Side-chain substitutions in a nanobody against Prp

The target was the ribosomal processing cysteine protease Prp from Bacillota.

Target sequence: MTKVEFFQDKKSNILGYIIDGHTGYDEYGKDIVCAAVSVLAQTGVISLQRNLKLENLTCVIKDGYIQVELPKKINDDDFKNAQIVLKTVLVGIESIMESYSGYITLKYREV

Starting nanobody, numbered sequentially along the chain: EVQLVESGGGLVQPGGSLRLSCAASGRTFSDYKMGWFRQAPGQEREFVALIFILGRYTDYSDSAKGRFTISRDNAKNTVYLQMNSLKPEDTGVYFCAAILVGSGDPDYWGQGTQVTVSS

The two are predicted to dock like this:
């Protein structure tokens, strides 16, 4: 079971996400989901880093674990562009959940 | 913009069943996850059930699991809540909600339909 959590503010802007796959695994269909989630989440991080060139991005990437958070000091244009990237990741997660039900838990946290 | 109209509420005895409907009009219904929420007098509105755009992923509150079933018919722009084994604690106003894909919060709400479970 891959655990996905998105961080939001009170206006439902996305501030980051955590992906915890706890992987190794091997169950038929699980490897496909883990690979899809990993590529999607890493693409989100790389897009924030390279395409938006965000400084002071909180980023932790470990075996089966990805965490990214937007910096607290961010200008309006970068924040708008970051929303597109982060929502794209969320849309991708939702699409995987519809194709492969029972492999992902999705939660939101207000911060 | 999306307009949502709930129907199917009413008075039912404990152990009974009701089927709620929510007809959607306006923009493309298939872009929206759909949910049901309820509110008892003096209480905050609480989550009941959620269904994704293709109808293959659903989620339920703990109190709804095993008793309620959410479904949708994209051809009719309608979402349903089948409520079985109703309890007095299920009494309240039930609201249909539309949540855009890639969003966690409802964008549109219906006006609500009253469900009363009483002897």
């Amino acid at each position: 079971m891959t655990k996905v959590e998105f961080f939001q503010d009170k206006k439902s802007n996305i501030l980051g996400y955590i992906i915890d796959g706890h992987t190794g695994y091997d169950e038929y269909g699980k490897d496909i989901v883990c690979a899809a989630v990993s590529v999607l989440a890493q693409t989100g991080v790389i897009s924030l880093q390279r395409n938006l060139k965000l400084e002071n991005l909180t980023c932790v990437i470990k075996d089966g674990y990805i965490q990214v958070e937007l910096p607290k000091k961010i200008n309006d244009d970068d924040f708008k562009n970051a929303q597109i990237v982060l929502k794209t990741v969320l849309v991708g997660i939702e699409s995987i959940m519809e194709s492969y039900s029972g492999y992902i838990t999705l939660k939101y946290r207000e911060v | 913009e999306v307009q949502l109209v709930e129907s199917g509420g009413g008075l039912v005895q404990p152990g009974g069943s009701l089927r709620l409907s929510c007809a959607a009009s306006g923009r493309t219904f298939s872009d929206y996850k759909m949910g049901w929420f309820r509110q008892a007098p003096g209480q905050e509105r609480e989550f009941v059930a959620l269904i994704f755009i293709l109808g293959r992923y659903t989620d339920y509150s703990d109190s709804a699991k095993g008793r309620f079933t959410i479904s949708r018919d994209n051809a009719k722009n309608t979402v349903y809540l089948q409520m079985n084994s109703l309890k007095p604690e299920d009494t309240g106003v039930y609201f249909c909600a539309a949540i855009l894909v890639g969003s966690g919060d409802p964008d549109y709400w219906g006006q609500g339909t009253q469900v009363t479970v009483s002897s």

All structures and binding effects described here were computed, not measured.

The first variant made the substitution F52R in the nanobody's CDR2, and computed binding went down sharply. In the starting design, which served as the reference, F52 lay against E94, M97 and E98 on a target helix. Arginine might have paired with either glutamate, but the variant had no reliable pose, suggesting that a positive charge could not replace the ring's packing.

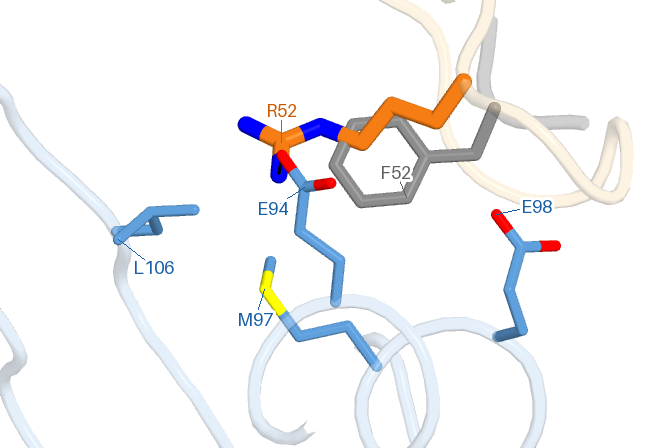
F52R beside target E94, M97 and E98, with the old side chain gray, the new one orange and target residues blue, as in all the close-ups. Each close-up shows one of several predicted models, with close polar atoms joined by dashes; the text goes by what most predictions agree on, which may be fewer bonds.

F52L+G55D was a much poorer predicted binder. Leucine kept position 52 hydrophobic but lost the flat ring, while aspartate put a negative charge where the backbone of G55, also in CDR2, had hydrogen-bonded to target E98. No dependable pose emerged, and either substitution could have been responsible.

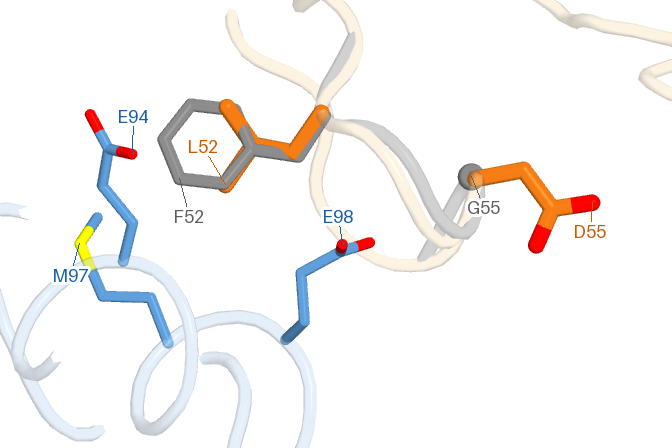
F52L+G55D laid onto the reference pose, near target E94, M97 and E98.

F52V underperformed badly in silico, and its placement on the target was uncertain. Valine is short and branches close to the backbone, so it probably could not span target E94, M97 and E98 as phenylalanine had. Hydrophobic character alone appeared insufficient here.

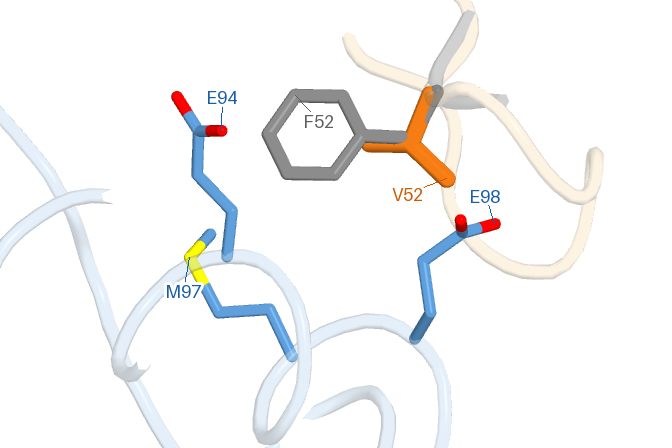
F52V laid onto the reference pose, facing target E94, M97 and E98.

With L54R+Y57K in CDR2, computed binding fell steeply. L54 had rested against target E98 and hydrogen-bonded to it through the backbone, and Y57 had covered target M97. Two new positive charges might seem suited to an acidic helix, but one cost the ring that lay on the methionine. With no trustworthy pose, their effects could not be separated.

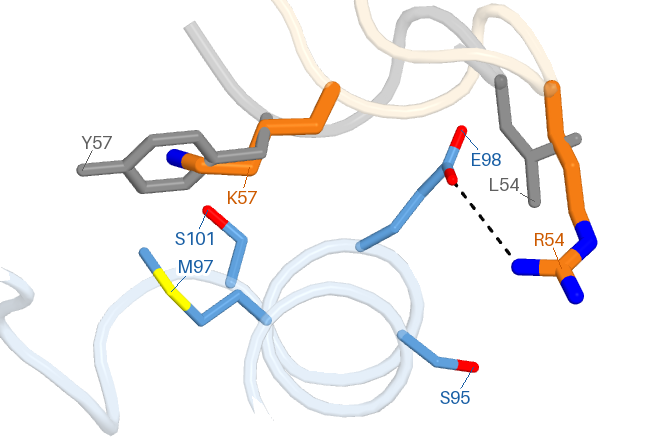
L54R+Y57K with target S95, M97, E98 and S101.

I53K+G55N, also in CDR2, gave a far poorer predicted binder that could not be placed with confidence. Both original residues had hydrogen-bonded to target E98 through their backbones. Such bonds depend on the shape of the loop, which either new side chain might have disturbed.

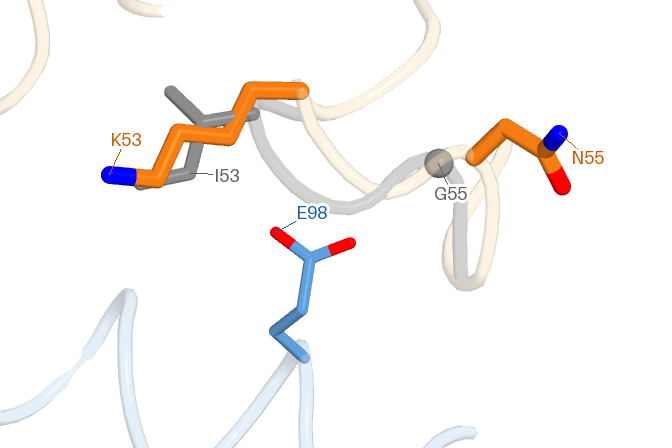
I53K+G55N beside target E98.

In CDR3, G102K sent computed binding far down. The backbone of G102 had formed a hydrogen bond with target E94. Glycine lets a loop approach a surface closely, so a lysine may have crowded the site despite its complementary charge, although no reliable pose was available to confirm this.

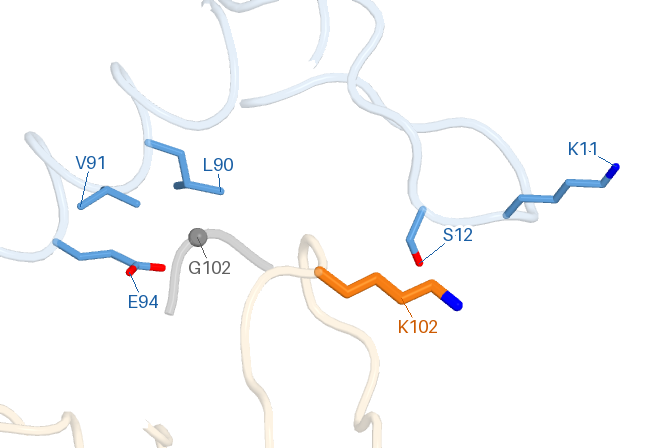
G102K laid onto the reference pose, among target K11, S12, L90, V91 and E94.

F52E underperformed in silico, plainly but less severely than the earlier substitutions at this position. It removed the ring from target E94, M97 and E98 and left the pose uncertain. An acid between two glutamates would be expected to repel them, so the contacts did not explain the smaller loss.

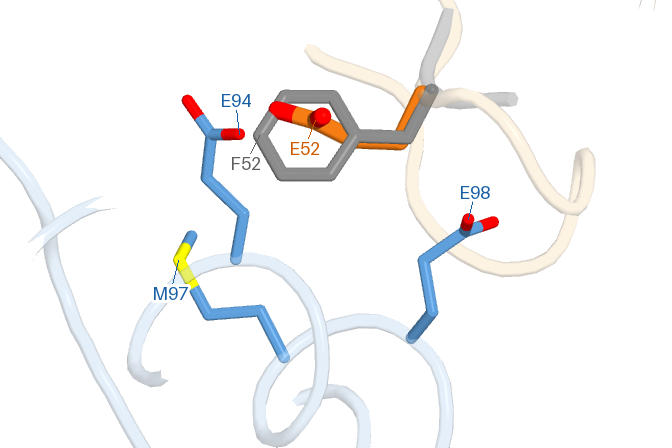
F52E laid onto the reference pose, next to target E94, M97 and E98.

For L54D+Y57R, computed binding dropped a long way, and no convincing pose was found. Aspartate brought a like charge to where leucine had touched target E98, and arginine displaced the tyrosine from target M97. Both changes were plausible causes, and neither was tested alone.

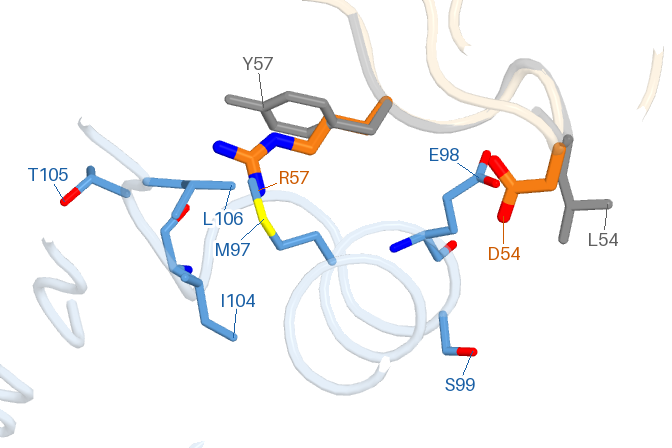
L54D+Y57R laid onto the reference pose, with target residues including M97, E98 and S99.

K33Y+Y57L was a much poorer predicted binder, with no settled pose. K33, in CDR1, had lain against target E94 and formed a salt bridge with it, which tyrosine could not reproduce. Leucine offered target M97 a smaller, nonaromatic partner. Each substituted pair that removed Y57 had lost heavily, but the accompanying changes kept its own contribution unclear.

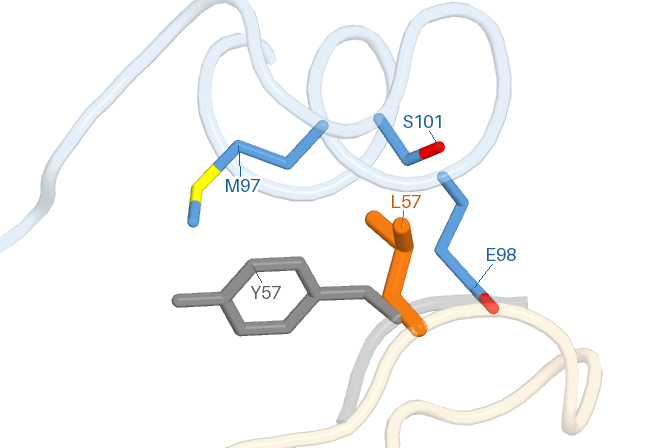
Y57L laid onto the reference pose, near target M97, E98 and S101.

K33H left computed binding about unchanged. Histidine still lay against target E94 and made a hydrogen bond in place of the salt bridge. This suggested that a polar partner for the glutamate could suffice without a full positive charge. The substitution brought no clear gain, so the reference kept K33.

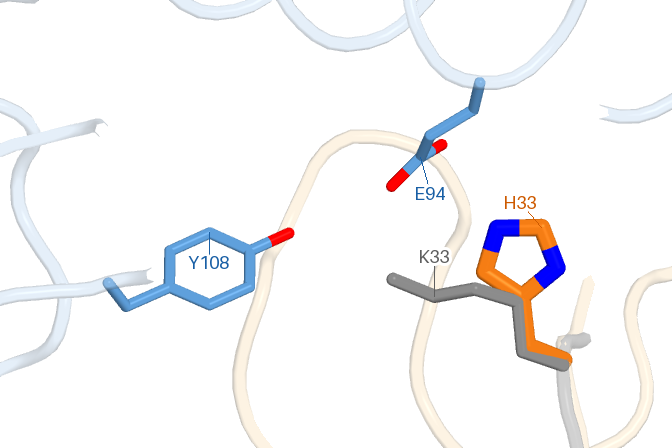
K33H with target E94 and Y108.

G55N on its own underperformed by a wide margin in silico and gave no reliable pose. Asparagine could in principle have kept the backbone hydrogen bond to target E98, so the loop probably needed glycine's small size or conformational freedom. This substitution was enough to account for the loss with I53K+G55N, leaving the effect of I53K unknown.

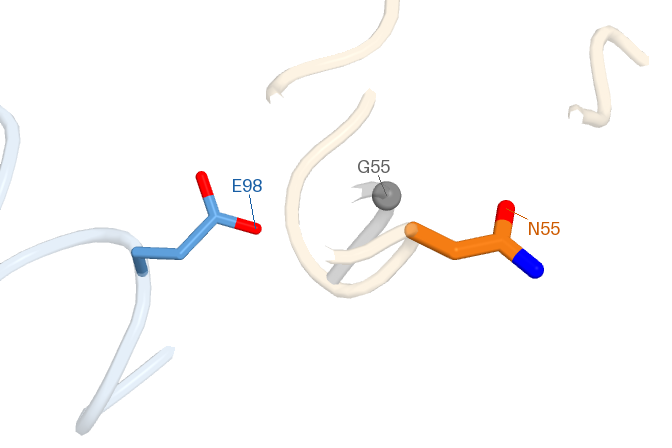
G55N next to target E98.

With F52D+L54F, computed binding went down heavily. An acid replaced the ring that had covered target E94, M97 and E98, and a new ring replaced the leucine beside E98. The pose was unresolved, and there was no sign that an aromatic residue at 54 could make up for losing one at 52.

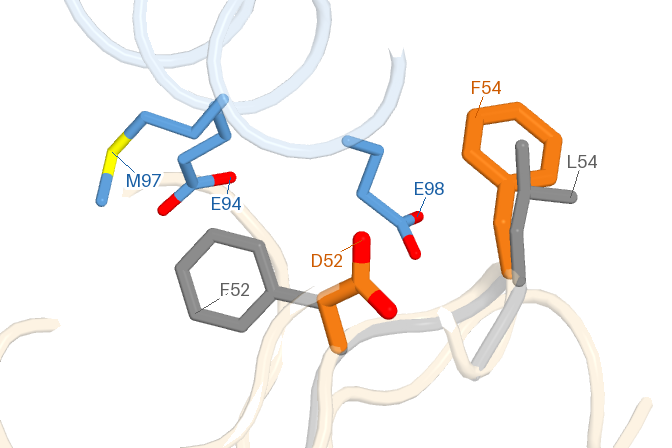
F52D+L54F laid onto the reference pose, alongside target E94, M97 and E98.

F52Y+G102D made a far poorer predicted binder, without a credible pose. Tyrosine preserved the ring at 52 and added only a hydroxyl, whereas aspartate put an acidic side chain where glycine's backbone had bonded to target E94. Crowding or repulsion at 102 could have explained the loss, but the pair did not establish whether tyrosine was tolerated.

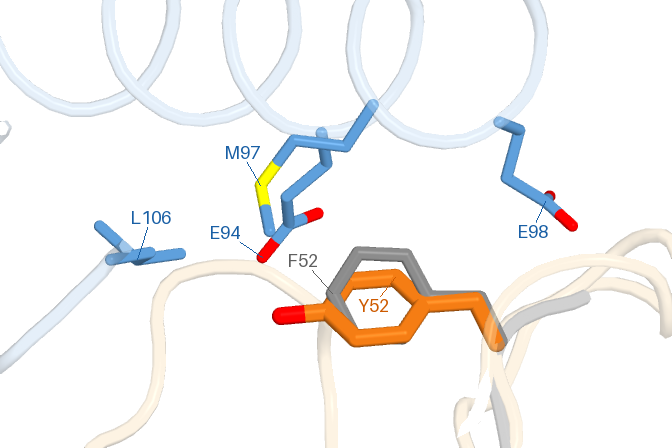
F52Y laid onto the reference pose, with target E94, M97, E98 and L106.

L54K clearly outperformed the reference in silico. Like leucine, lysine lay against target E98 and kept the backbone hydrogen bond, so these contacts did not explain the gain. No salt bridge appeared, though a positive charge near the acidic helix may have helped. If so, the loss with L54R+Y57K could have come from removing Y57 or from arginine's different shape. L54K became the new reference, and the following variants carried it.

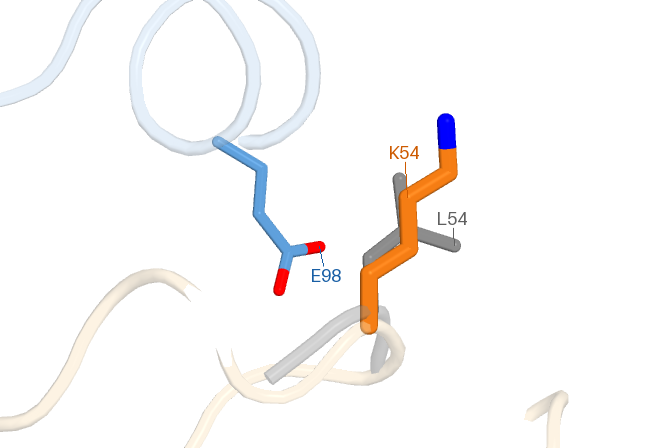
L54K beside target E98.

F52G lowered computed binding greatly and left the nanobody without a well-defined pose. Glycine removed the entire side chain that had covered target E94, M97 and E98, and probably loosened the loop too. Even with K54 present, the interface appeared to depend on that ring.

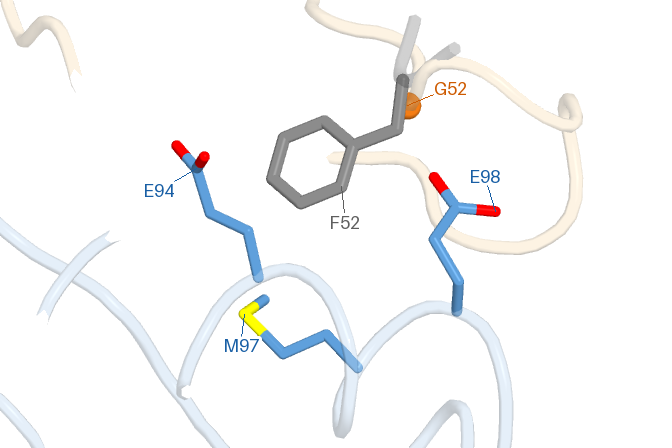
F52G with target E94, M97 and E98.

F52N+I53D was a much poorer predicted binder, and its pose was again uncertain. Asparagine offered a small polar group in place of the ring on the target helix. I53 only grazed target E98 in this reference, and aspartate put a like charge nearby. Losing F52 could have sufficed, so little could be concluded about position 53.

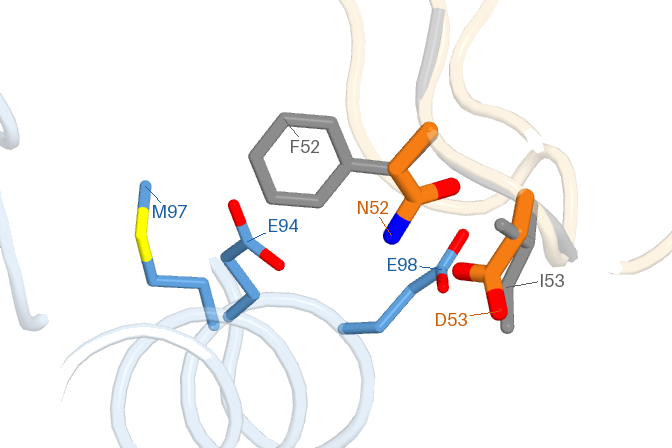
F52N+I53D laid onto the reference pose, near target E94, M97 and E98.

Under K33F+S103N, computed binding declined sharply. Phenylalanine could offer target E94 neither lysine's salt bridge nor histidine's hydrogen bond. S103, in CDR3, had made only glancing contact with target L90, E94 and Y108, but asparagine might have been too large there. No reliable pose was available to distinguish these possibilities.

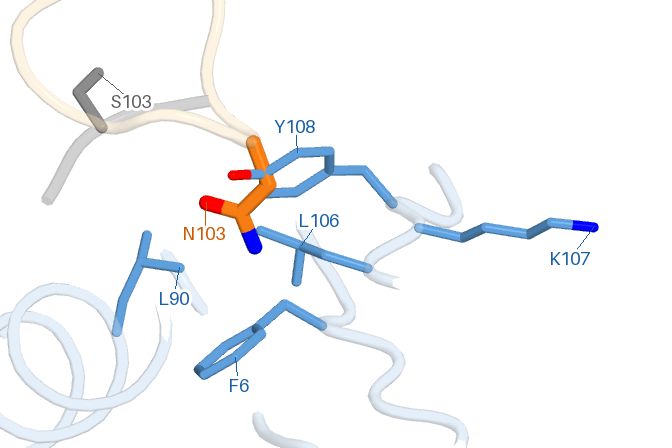
S103N laid onto the reference pose, among target F6, L90, L106, K107 and Y108.

I53S+G104F far outperformed the reference in silico and took its place. In CDR2, serine made a hydrogen bond to target E98, which isoleucine had merely brushed. In CDR3, G104 had scarcely reached target Q8 and Y108, whereas phenylalanine nestled against F6, Q8, L106 and Y108 on the target's strands and L90 on its helix. A ring suited this largely hydrophobic patch, and a small hydroxyl suited the glutamate. Both may have contributed, since neither substitution was tested alone.

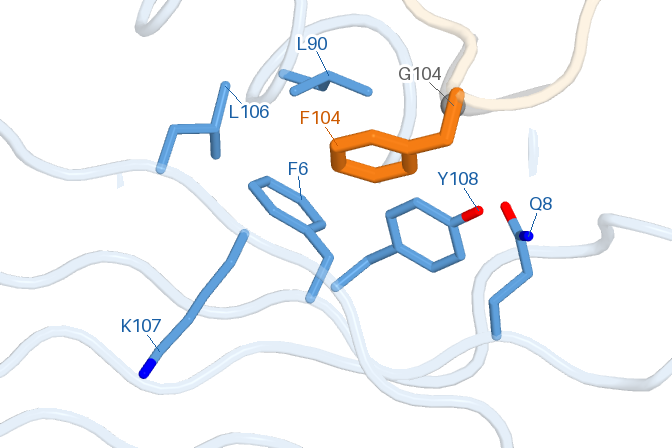
G104F among target F6, Q8, L90, L106, K107 and Y108.

The best design overall therefore carried I53S+L54K+G104F. It was a far better predicted binder than the starting nanobody, and its interface was modelled with confidence.

Final sequence: EVQLVESGGGLVQPGGSLRLSCAASGRTFSDYKMGWFRQAPGQEREFVALIFSKGRYTDYSDSAKGRFTISRDNAKNTVYLQMNSLKPEDTGVYFCAAILVGSFDPDYWGQGTQVTVSS

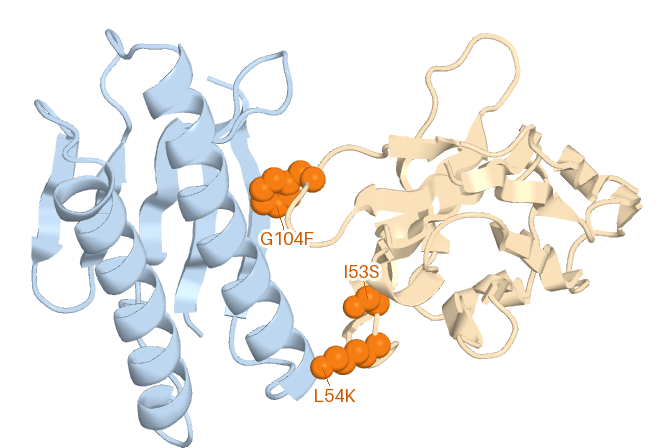
The whole final complex, with the target pale blue, the nanobody pale orange and side chains that differ from the start as orange spheres.

The predictions favored a binder that combined aromatic packing with polar contacts along the target helix bearing E94, M97 and E98. Nanobody F52 lay across all three, and Y57 added a second ring on M97. Target E98 took hydrogen bonds from S53 and from the backbones of K54, G55 and R56, with lysine preferred to leucine at 54. Target E94 was met by the backbone of G102 and a polar partner at 33, where lysine and histidine did about equally well.

Beside that helix, the favored design filled the target patch of F6, Q8, L90, L106 and Y108 with a phenylalanine at nanobody position 104. Nanobody V101 rested on target V91, and D105 hydrogen-bonded to target Q8 and S12, although neither position was varied.

The predictions argued against smaller or charged replacements for nanobody F52, and against giving up the glycines at 55 and 102. Removing Y57, putting tyrosine or phenylalanine at 33, and adding acids at 53 or 54 also looked unfavorable, though that evidence came only from paired substitutions. Despite the target's glutamates, added positive charge was favored only as lysine at 54, where it preserved the existing contacts and displaced neither a ring nor a glycine.